Side-chain swaps in a minibinder against a Metallosphaera hydrogenase maturation protease

The site on this Metallosphaera hydrogenase maturation protease posed a problem of mixed chemistry. Two methionines lay among the glutamates and arginines of a helix, beside a loop bearing tyrosines and a proline. A binder had to cover nonpolar surface while accommodating charges that are costly to remove from water. All structures and binding effects here were computed, and only experiments could confirm them.

Target sequence: MRLIGVGNELHGDEGGRIVEDFGGLFIGPNLDAMDELMRDEDEVIVVDSAKSVRFLVLGLEEIYPGVLSYSELEEYLMRARMRGVKAKVTIVAFSRGHEGEARCFLTCLLSRRST

Starting binder, 91 residues: NNSRKKEAKKTLKKAKKLRKKAKDEGDKKIKKGYSVVIFVAESFIENPDDAKRLKLNVKELKKVAKHYKGKKREKFEDVIDDLKKIADSFD

The two are predicted to dock like this:
């Protein structure tokens, strides 16, 4: 399992950086790196900050136009679904003031997988 | 074979024109849909024997179309139908 944080640092979208506290990698807006990072994983958690949602957890099959605030991430994920990704992909999006919910989710998720 | 590749290239060109039109009109939502159509067409051109992937992707593109309305949805569905005809040609 791999945790990947995304966001455009130039627009103040750094909420995905919380993955670093959980042993994940923050790649910012560098979505080109995601194909390589996902290639050999059984499960990938993508953590994104958002402005229009409070806290949201989605599977790759639920990504359609207008679902995510980060348009480039949404387009990438839709293409990944069309390509057929082997990894189970989960997207966690949260707005400012809802970081605690995202941290709780990641803590619970990682506790289950510790075996 | 080459015929399916040629039809996919026609669809790719049409989708690129429609994406440019959507970009020029500021319609980010439908521009994104055409970017995915372009990706599906390009993927098929790279692997023109992969009928299964194309059929799955046509089905998913029809779900994407449901997020549009009116004439924009109809135009998007017309492009998907071009890909569907290519997929059906394997039967």
């Amino acid at each position: 399992m791999r945790l990947i944080g995304v966001g455009n640092e130039l627009h103040g979208d750094e909420g995905g950086r919380i993955v670093e506290d959980f042993g994940g990698l923050f790649i910012g807006p560098n979505l080109d790196a995601m194909d390589e990072l996902m290639r050999d994983e059984d499960e990938v958690i993508v953590v994104d900050s958002a402005k229009s949602v409070r806290f949201l957890v989605l599977g790759l099959e639920e990504i359609y136009p207008g679902v995510l605030s980060y348009s480039e991430l949404e387009e990438y994920l839709m293409r990944a679904r069309m390509r057929g990704v082997k990894a189970k992909v989960t997207i966690v999006a949260f707005s400012r003031g809802h970081e605690g919910e995202a941290r709780c989710f990641l803590t619970c998720l990682l506790s289950r997988r510790s075996t | 074979n080459n015929s399916r590749k040629k039809e996919a290239k026609k669809t790719l060109k049409k989708a690129k024109k429609l994406r440019k039109k959507a970009k020029d009109e500021g319609d980010k939502k439908i521009k994104k849909g055409y970017s995915v159509v372009i990706f599906v067409a390009e993927s098929f051109i790279e692997n023109p024997d992969d009928a299964k992937r194309l059929k799955l992707n046509v089905k998913e593109l029809k779900k994407v179309a449901k997020h549009y309305k009116g004439k924009k949805r109809e135009k998007f569905e017309d492009v998907i139908d071009d890909l569907k005809k290519i997929a059906d040609s394997f039967d």

At the start, binder helix 2 laid Val36 on target Met78 and Met82, and Phe39 on target Arg79, Met82 and Arg83. Helix 3 ran from target Met82 to the loop residues Tyr64 and Pro65. Each mutant was built on, and compared with, the baseline, meaning the best design up to that point. All swaps were in the binder.

Mutant 1. Swapping lysine 29 to tryptophan, lysine 32 to leucine and phenylalanine 39 to tyrosine left predicted binding about the same. Trp29 reached beyond target Pro65 to Gly66 and Tyr70, and Tyr39 kept the old ring's partners. Leu32 lay on target Pro65 and Met78, giving up the lysine's hydrogen bond to Ser71 and salt bridge to Glu74. These helix 2 swaps may have offset one another, and none was kept.

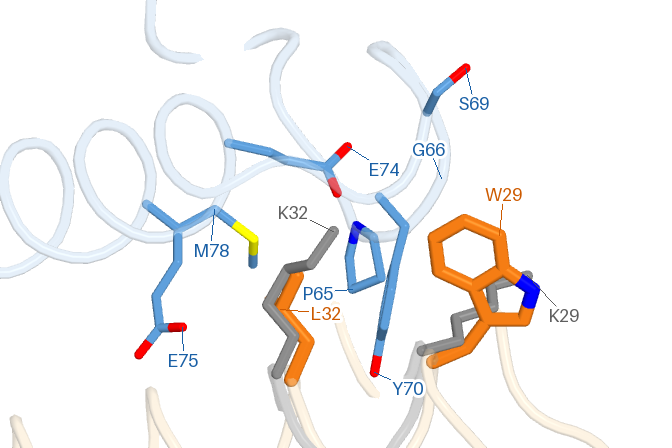
Lysine 32 to leucine and lysine 29 to tryptophan near target Pro65, Tyr70, Glu74 and Met78, with old side chains gray, new ones orange and target residues blue. Only one of the repeated predictions is pictured each time, with dashes for its possible hydrogen bonds; the text goes by what most predictions agree on, which may be fewer bonds.

Mutant 2. Asparagine 57 to alanine gave a predicted loss. From helix 3, Asn57 had rested against target Met82 and hydrogen-bonded to its backbone. Alanine was probably too short to fill that role, although no reliable complex emerged to inspect.

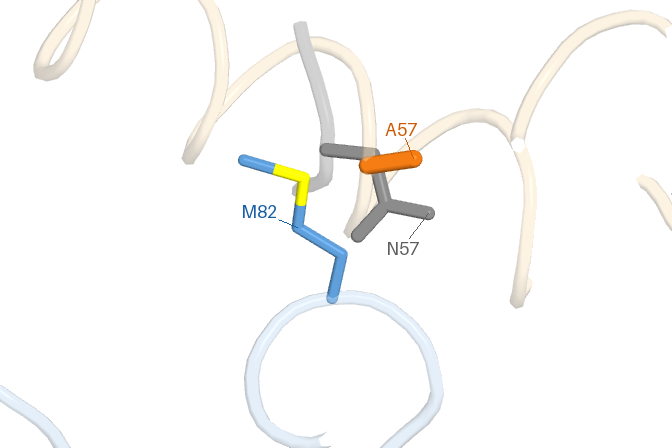
Asparagine 57 to alanine beside target Met82.

Mutant 3. Phenylalanine 39 to isoleucine was predicted to impair binding severely, and the binder could not be placed with confidence. The flat ring had covered target Arg79, Met82 and Arg83, a span that a shorter, branched side chain probably could not match.

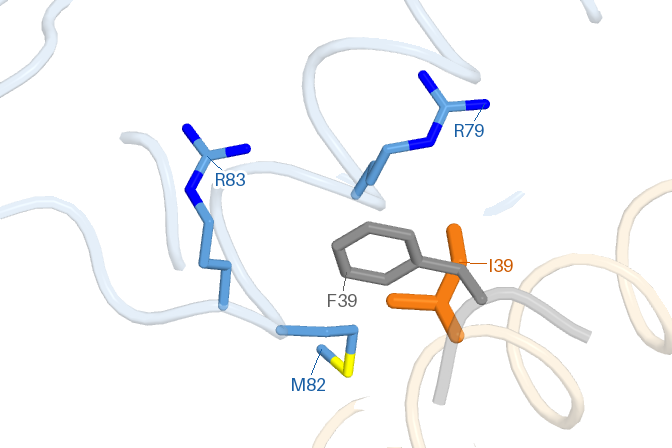
Phenylalanine 39 to isoleucine near target Arg79, Met82 and Arg83.

Mutant 4. Phenylalanine 39 to leucine also brought a large predicted loss, with no dependable binding geometry. Both aliphatic swaps had fared badly, whereas tyrosine had preserved the contacts in mutant 1. This suggested a need for an aromatic face, which suits both methionine and arginine.

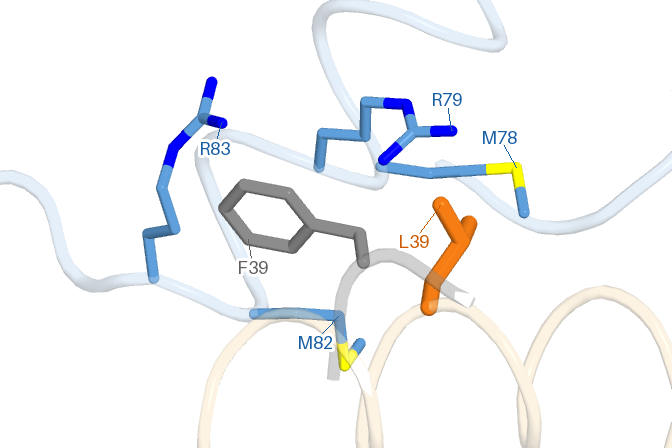
Phenylalanine 39 to leucine near target Met78, Arg79, Met82 and Arg83.

Mutant 5. A predicted loss followed the swap of valine 36 to alanine. Val36 had touched both target Met78 and Met82, and trimming it presumably left them less covered. The modelled complex was too uncertain to confirm this.

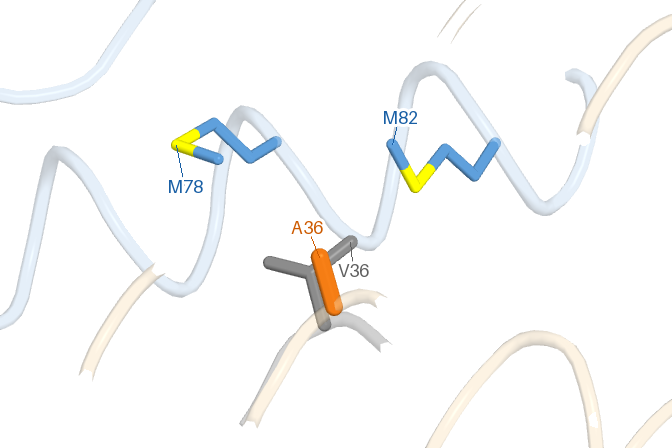
Valine 36 to alanine facing target Met78 and Met82.

Mutant 6. Valine 36 to glycine produced a large predicted loss and no trustworthy placement. The decline from valine through alanine to glycine was consistent with shrinking nonpolar contact against the target methionines. Glycine may also have loosened helix 2.

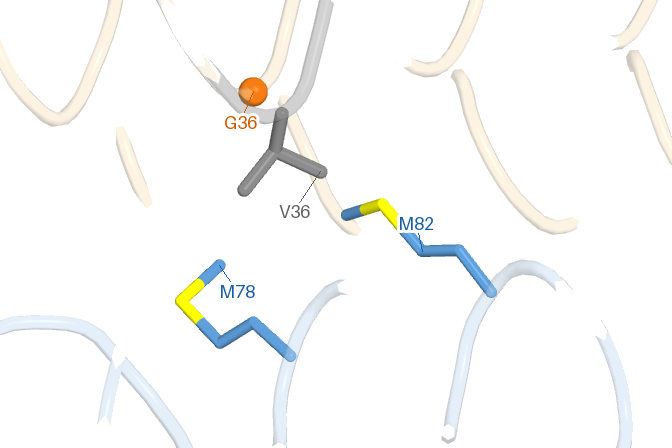
Valine 36 to glycine facing target Met78 and Met82.

Mutant 7. Arginine 53 to lysine made little difference to predicted binding and was not kept. On helix 3, Arg53 had only grazed the target, whereas Lys53 hydrogen-bonded to the backbone of target Met82 and Arg83. Binder Lys31 also gained a salt bridge to target Glu75. However, target Met82 lost its contact with binder Val40 and its hydrogen bond from binder Asn57, perhaps cancelling the benefit.

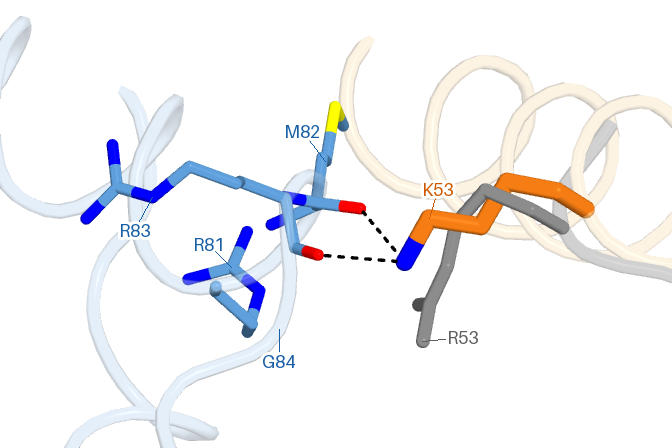
Arginine 53 to lysine near target Arg81, Met82, Arg83 and Gly84.

Mutant 8. Alanine 41 to isoleucine together with lysine 52 to glutamate gave a predicted gain, and both entered the baseline. Neither position, on helices 2 and 3 respectively, touched the target consistently before or after. The contacts did not explain the gain, and neither swap could be credited alone.

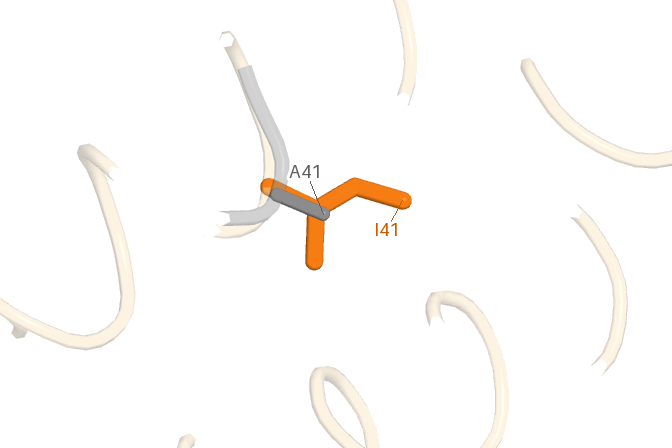
Alanine 41 to isoleucine, with no target residue close enough to draw.

Mutant 9. Serine 35 to histidine, histidine 67 to glutamate and tyrosine 68 to methionine were together predicted to impair binding. The binder shifted, and position 35 went from brushing target Glu75 to lying on Pro65. Binder positions 67 and 68 let go of the target loop, while binder Lys32 lost its hydrogen bond to target Ser71. Removing two rings near that loop may have encouraged the shift.

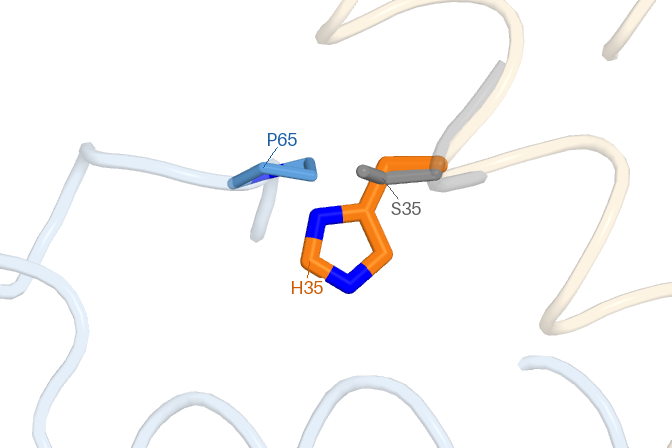
Serine 35 to histidine near target Pro65, with the old binder laid onto the new pose.

Mutant 10. Lysine 32 to leucine, this time alone, was predicted to improve binding and joined the baseline. The lysine's hydrogen bond to target Ser71 and salt bridge to Glu74 gave way to packing against Pro65, Ser71 and Glu75. Exposed polar pairs compete with water, so nonpolar cover may have been worth more here. In mutant 1, the accompanying swaps or the earlier background could have masked this benefit.

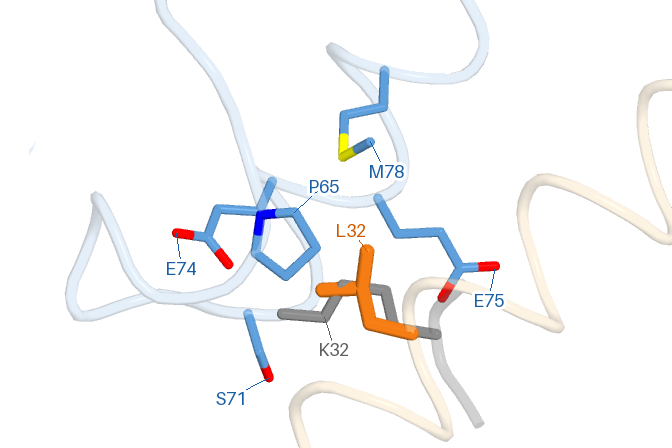
Lysine 32 to leucine among target Pro65, Ser71, Glu74, Glu75 and Met78.

Mutant 11. Asparagine 2 to glycine left predicted binding essentially unchanged, and the baseline stood. Neither residue at this helix 1 position made lasting contact with the target.

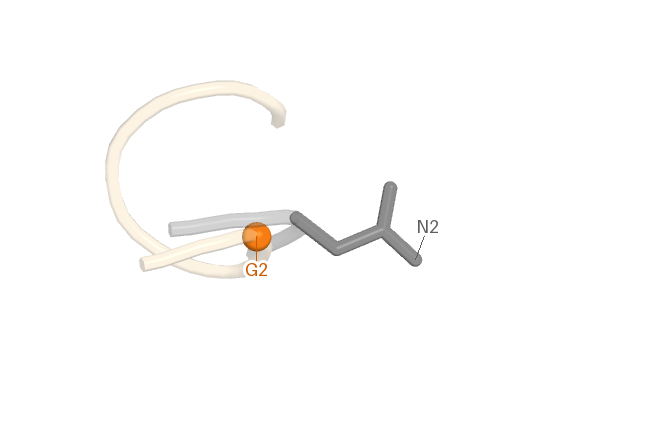
Asparagine 2 to glycine, with no target residue in range.

Mutant 12. Combining asparagine 2 to glycine, lysine 75 to asparagine and aspartate 78 to serine was also predicted to be neutral. These positions, on binder helices 1 and 4, stayed off the interface, and the swaps were dropped.

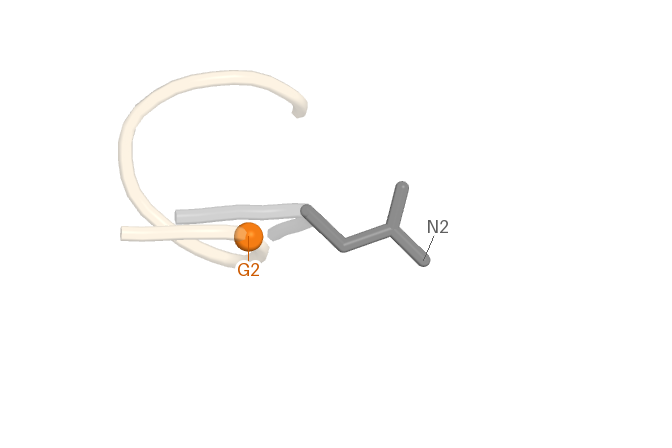
Asparagine 2 to glycine in the triple mutant, with no target residue nearby.

Mutant 13. Valine 37 to alanine resulted in a predicted loss. Neither side chain engaged the target steadily, so the contacts offered no explanation. Val37 may have supported helix 2 within the binder's own fold.

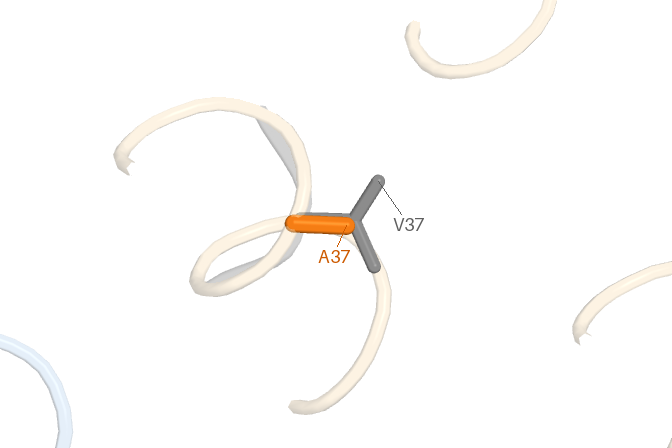
Valine 37 to alanine, with no target residue near enough to show.

Mutant 14. Asparagine 1 to serine had no appreciable predicted effect and was not retained. The binder's first residue lacked a stable target contact in either form.

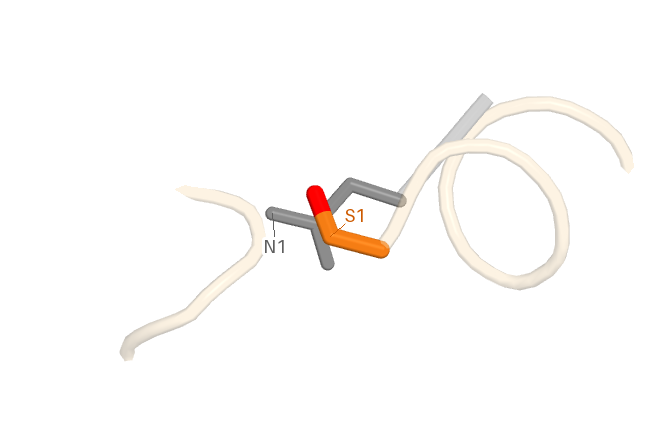
Asparagine 1 to serine, with no target residue in range.

Mutant 15. With isoleucine 30 to leucine and histidine 67 to arginine, predicted binding stayed about level, so the baseline held. Position 30 on helix 2 remained off the interface. On helix 3, Arg67 kept the histidine's contact with target Tyr64 and added a hydrogen bond to the Pro65 backbone, while binder Lys29 reached target Gly66. Extra contacts thus did not guarantee a predicted gain.

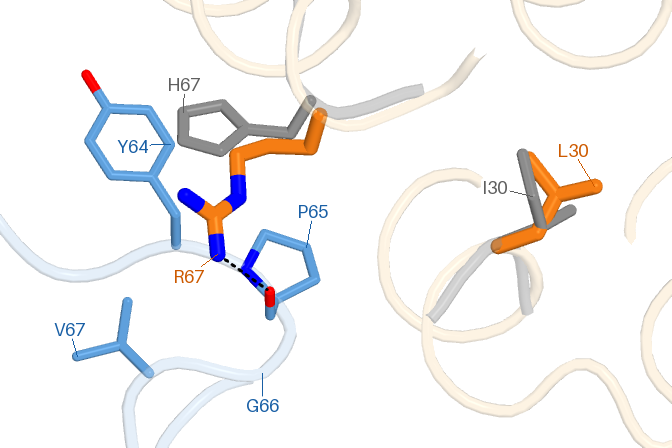
Histidine 67 to arginine and isoleucine 30 to leucine, with target Tyr64, Pro65, Gly66 and Val67.

Mutant 16. Leucine 61 to tyrosine plus tyrosine 68 to methionine caused a large predicted loss, leaving the binding geometry unresolved. Leu61 on helix 3 had pressed against target Met82, whereas Tyr68 in a binder loop had only skimmed target Pro65. Crowding by a larger, more polar residue at 61 was plausible but not tested separately.

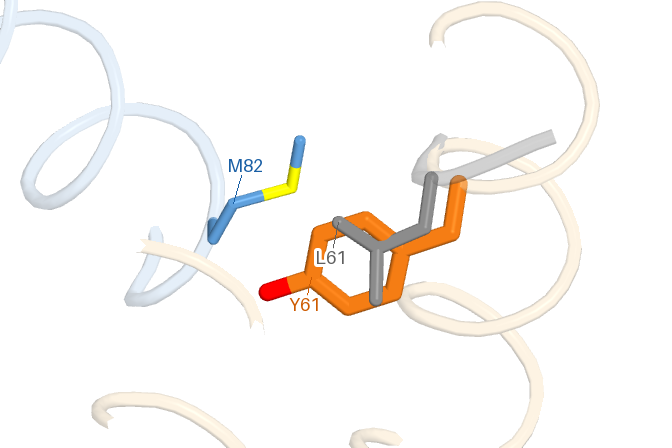
Leucine 61 to tyrosine beside target Met82.

Mutant 17. Leucine 32 to arginine, leucine 61 to isoleucine and valine 64 to alanine were predicted to impair binding greatly. No reliable complex emerged. In the baseline, Leu32 had covered target Pro65, Ser71 and Glu75, binder Leu61 had met target Met82, and binder Val64 had spanned target Tyr64, Pro65 and Met78. Changing charge, branching and size together probably disrupted this nonpolar face.

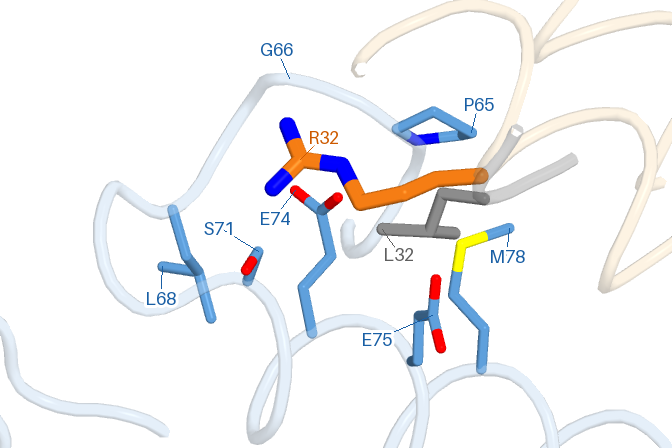
Leucine 32 to arginine near target Pro65, Ser71, Glu74, Glu75 and Met78.

Mutant 18. Valine 40 to proline, histidine 67 to arginine and lysine 75 to asparagine yielded a predicted gain, and all were carried forward. Pro40 kept the valine's contact with target Met82, and Asn75 stayed off the interface. Arg67 retained target Tyr64 and added packing and a backbone hydrogen bond at Pro65. Binder Lys29 and Leu32 reached target Tyr70 and binder Glu60 hydrogen-bonded to target Tyr64, although some packing on target Pro65, Met78 and Met82 was lost. The swaps at 67 and 75 had appeared in neutral mutants, hinting that proline adjusted helix 2, but its effect was never isolated.

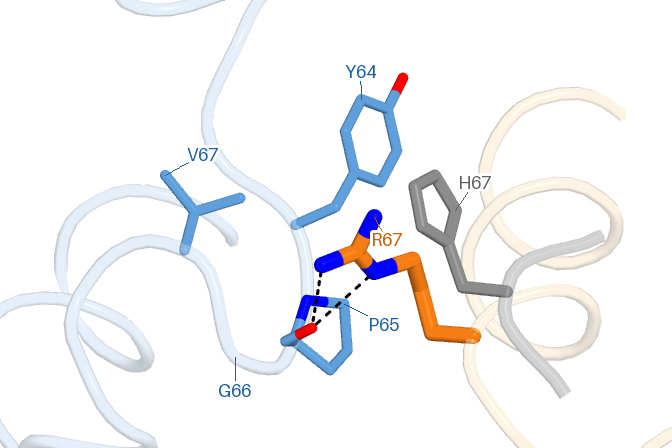
Histidine 67 to arginine beside target Tyr64, Pro65, Gly66 and Val67.

Mutant 19. Arginine 53 to threonine with lysine 63 to valine led to a predicted loss. Thr53 lacked the arginine's glancing contact with target Met82 and Arg83. Val63 still lay on target Tyr64, and binder Glu60 even gained packing, so the contacts explained little. Two beta-branched residues may have destabilized helix 3, or the lost positive charges may have mattered.

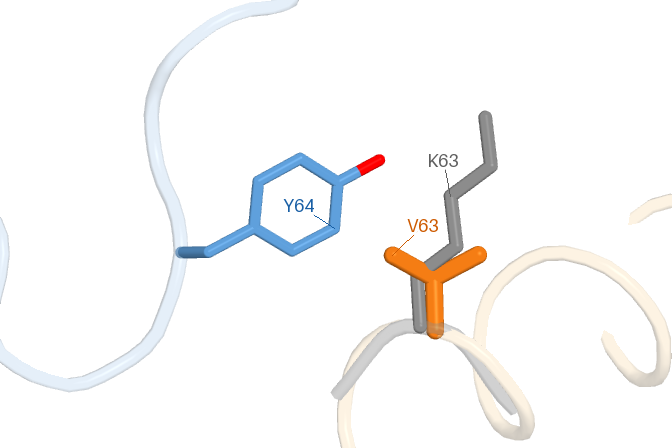
Lysine 63 to valine beside target Tyr64.

The best design was mutant 18, a large predicted gain over the start, with a confidently modelled interface. It carried Leu32, Pro40, Ile41, Glu52, Arg67 and Asn75.

Final binder: NNSRKKEAKKTLKKAKKLRKKAKDEGDKKIKLGYSVVIFPIESFIENPDDAERLKLNVKELKKVAKRYKGKKRENFEDVIDDLKKIADSFD

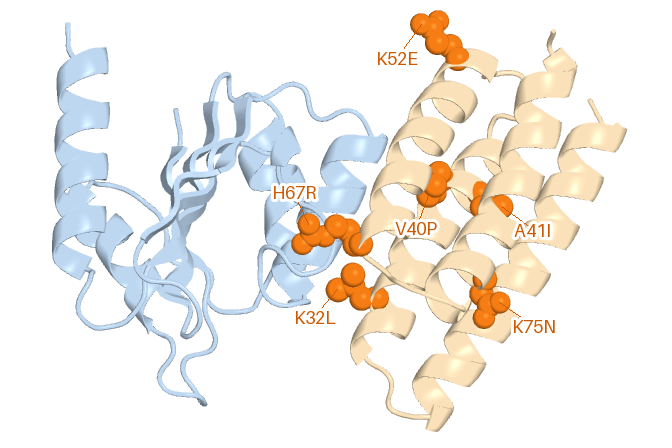
The whole final complex, with the target pale blue, the binder pale orange and side chains that differ from the start as orange spheres.

Against the target helix, the predictions favored nonpolar cover for Met78 and Met82. On the binder, that meant an aromatic ring at 39, valine's bulk at 36, asparagine over alanine at 57 and probably leucine at 61, with valine or proline accepted at 40. Against the target loop, they favored leucine over lysine at binder position 32, in a design that also placed Lys29, Lys63, Val64, Arg67 and Tyr68 there. Binder Glu60 linked the two regions through a hydrogen bond to target Tyr64 and a salt bridge to target Arg81, though it was never varied. The predictions disfavored aliphatic swaps at binder position 39, smaller residues at 36 or 37, and combinations that disturbed the binder's Leu61 and Val64.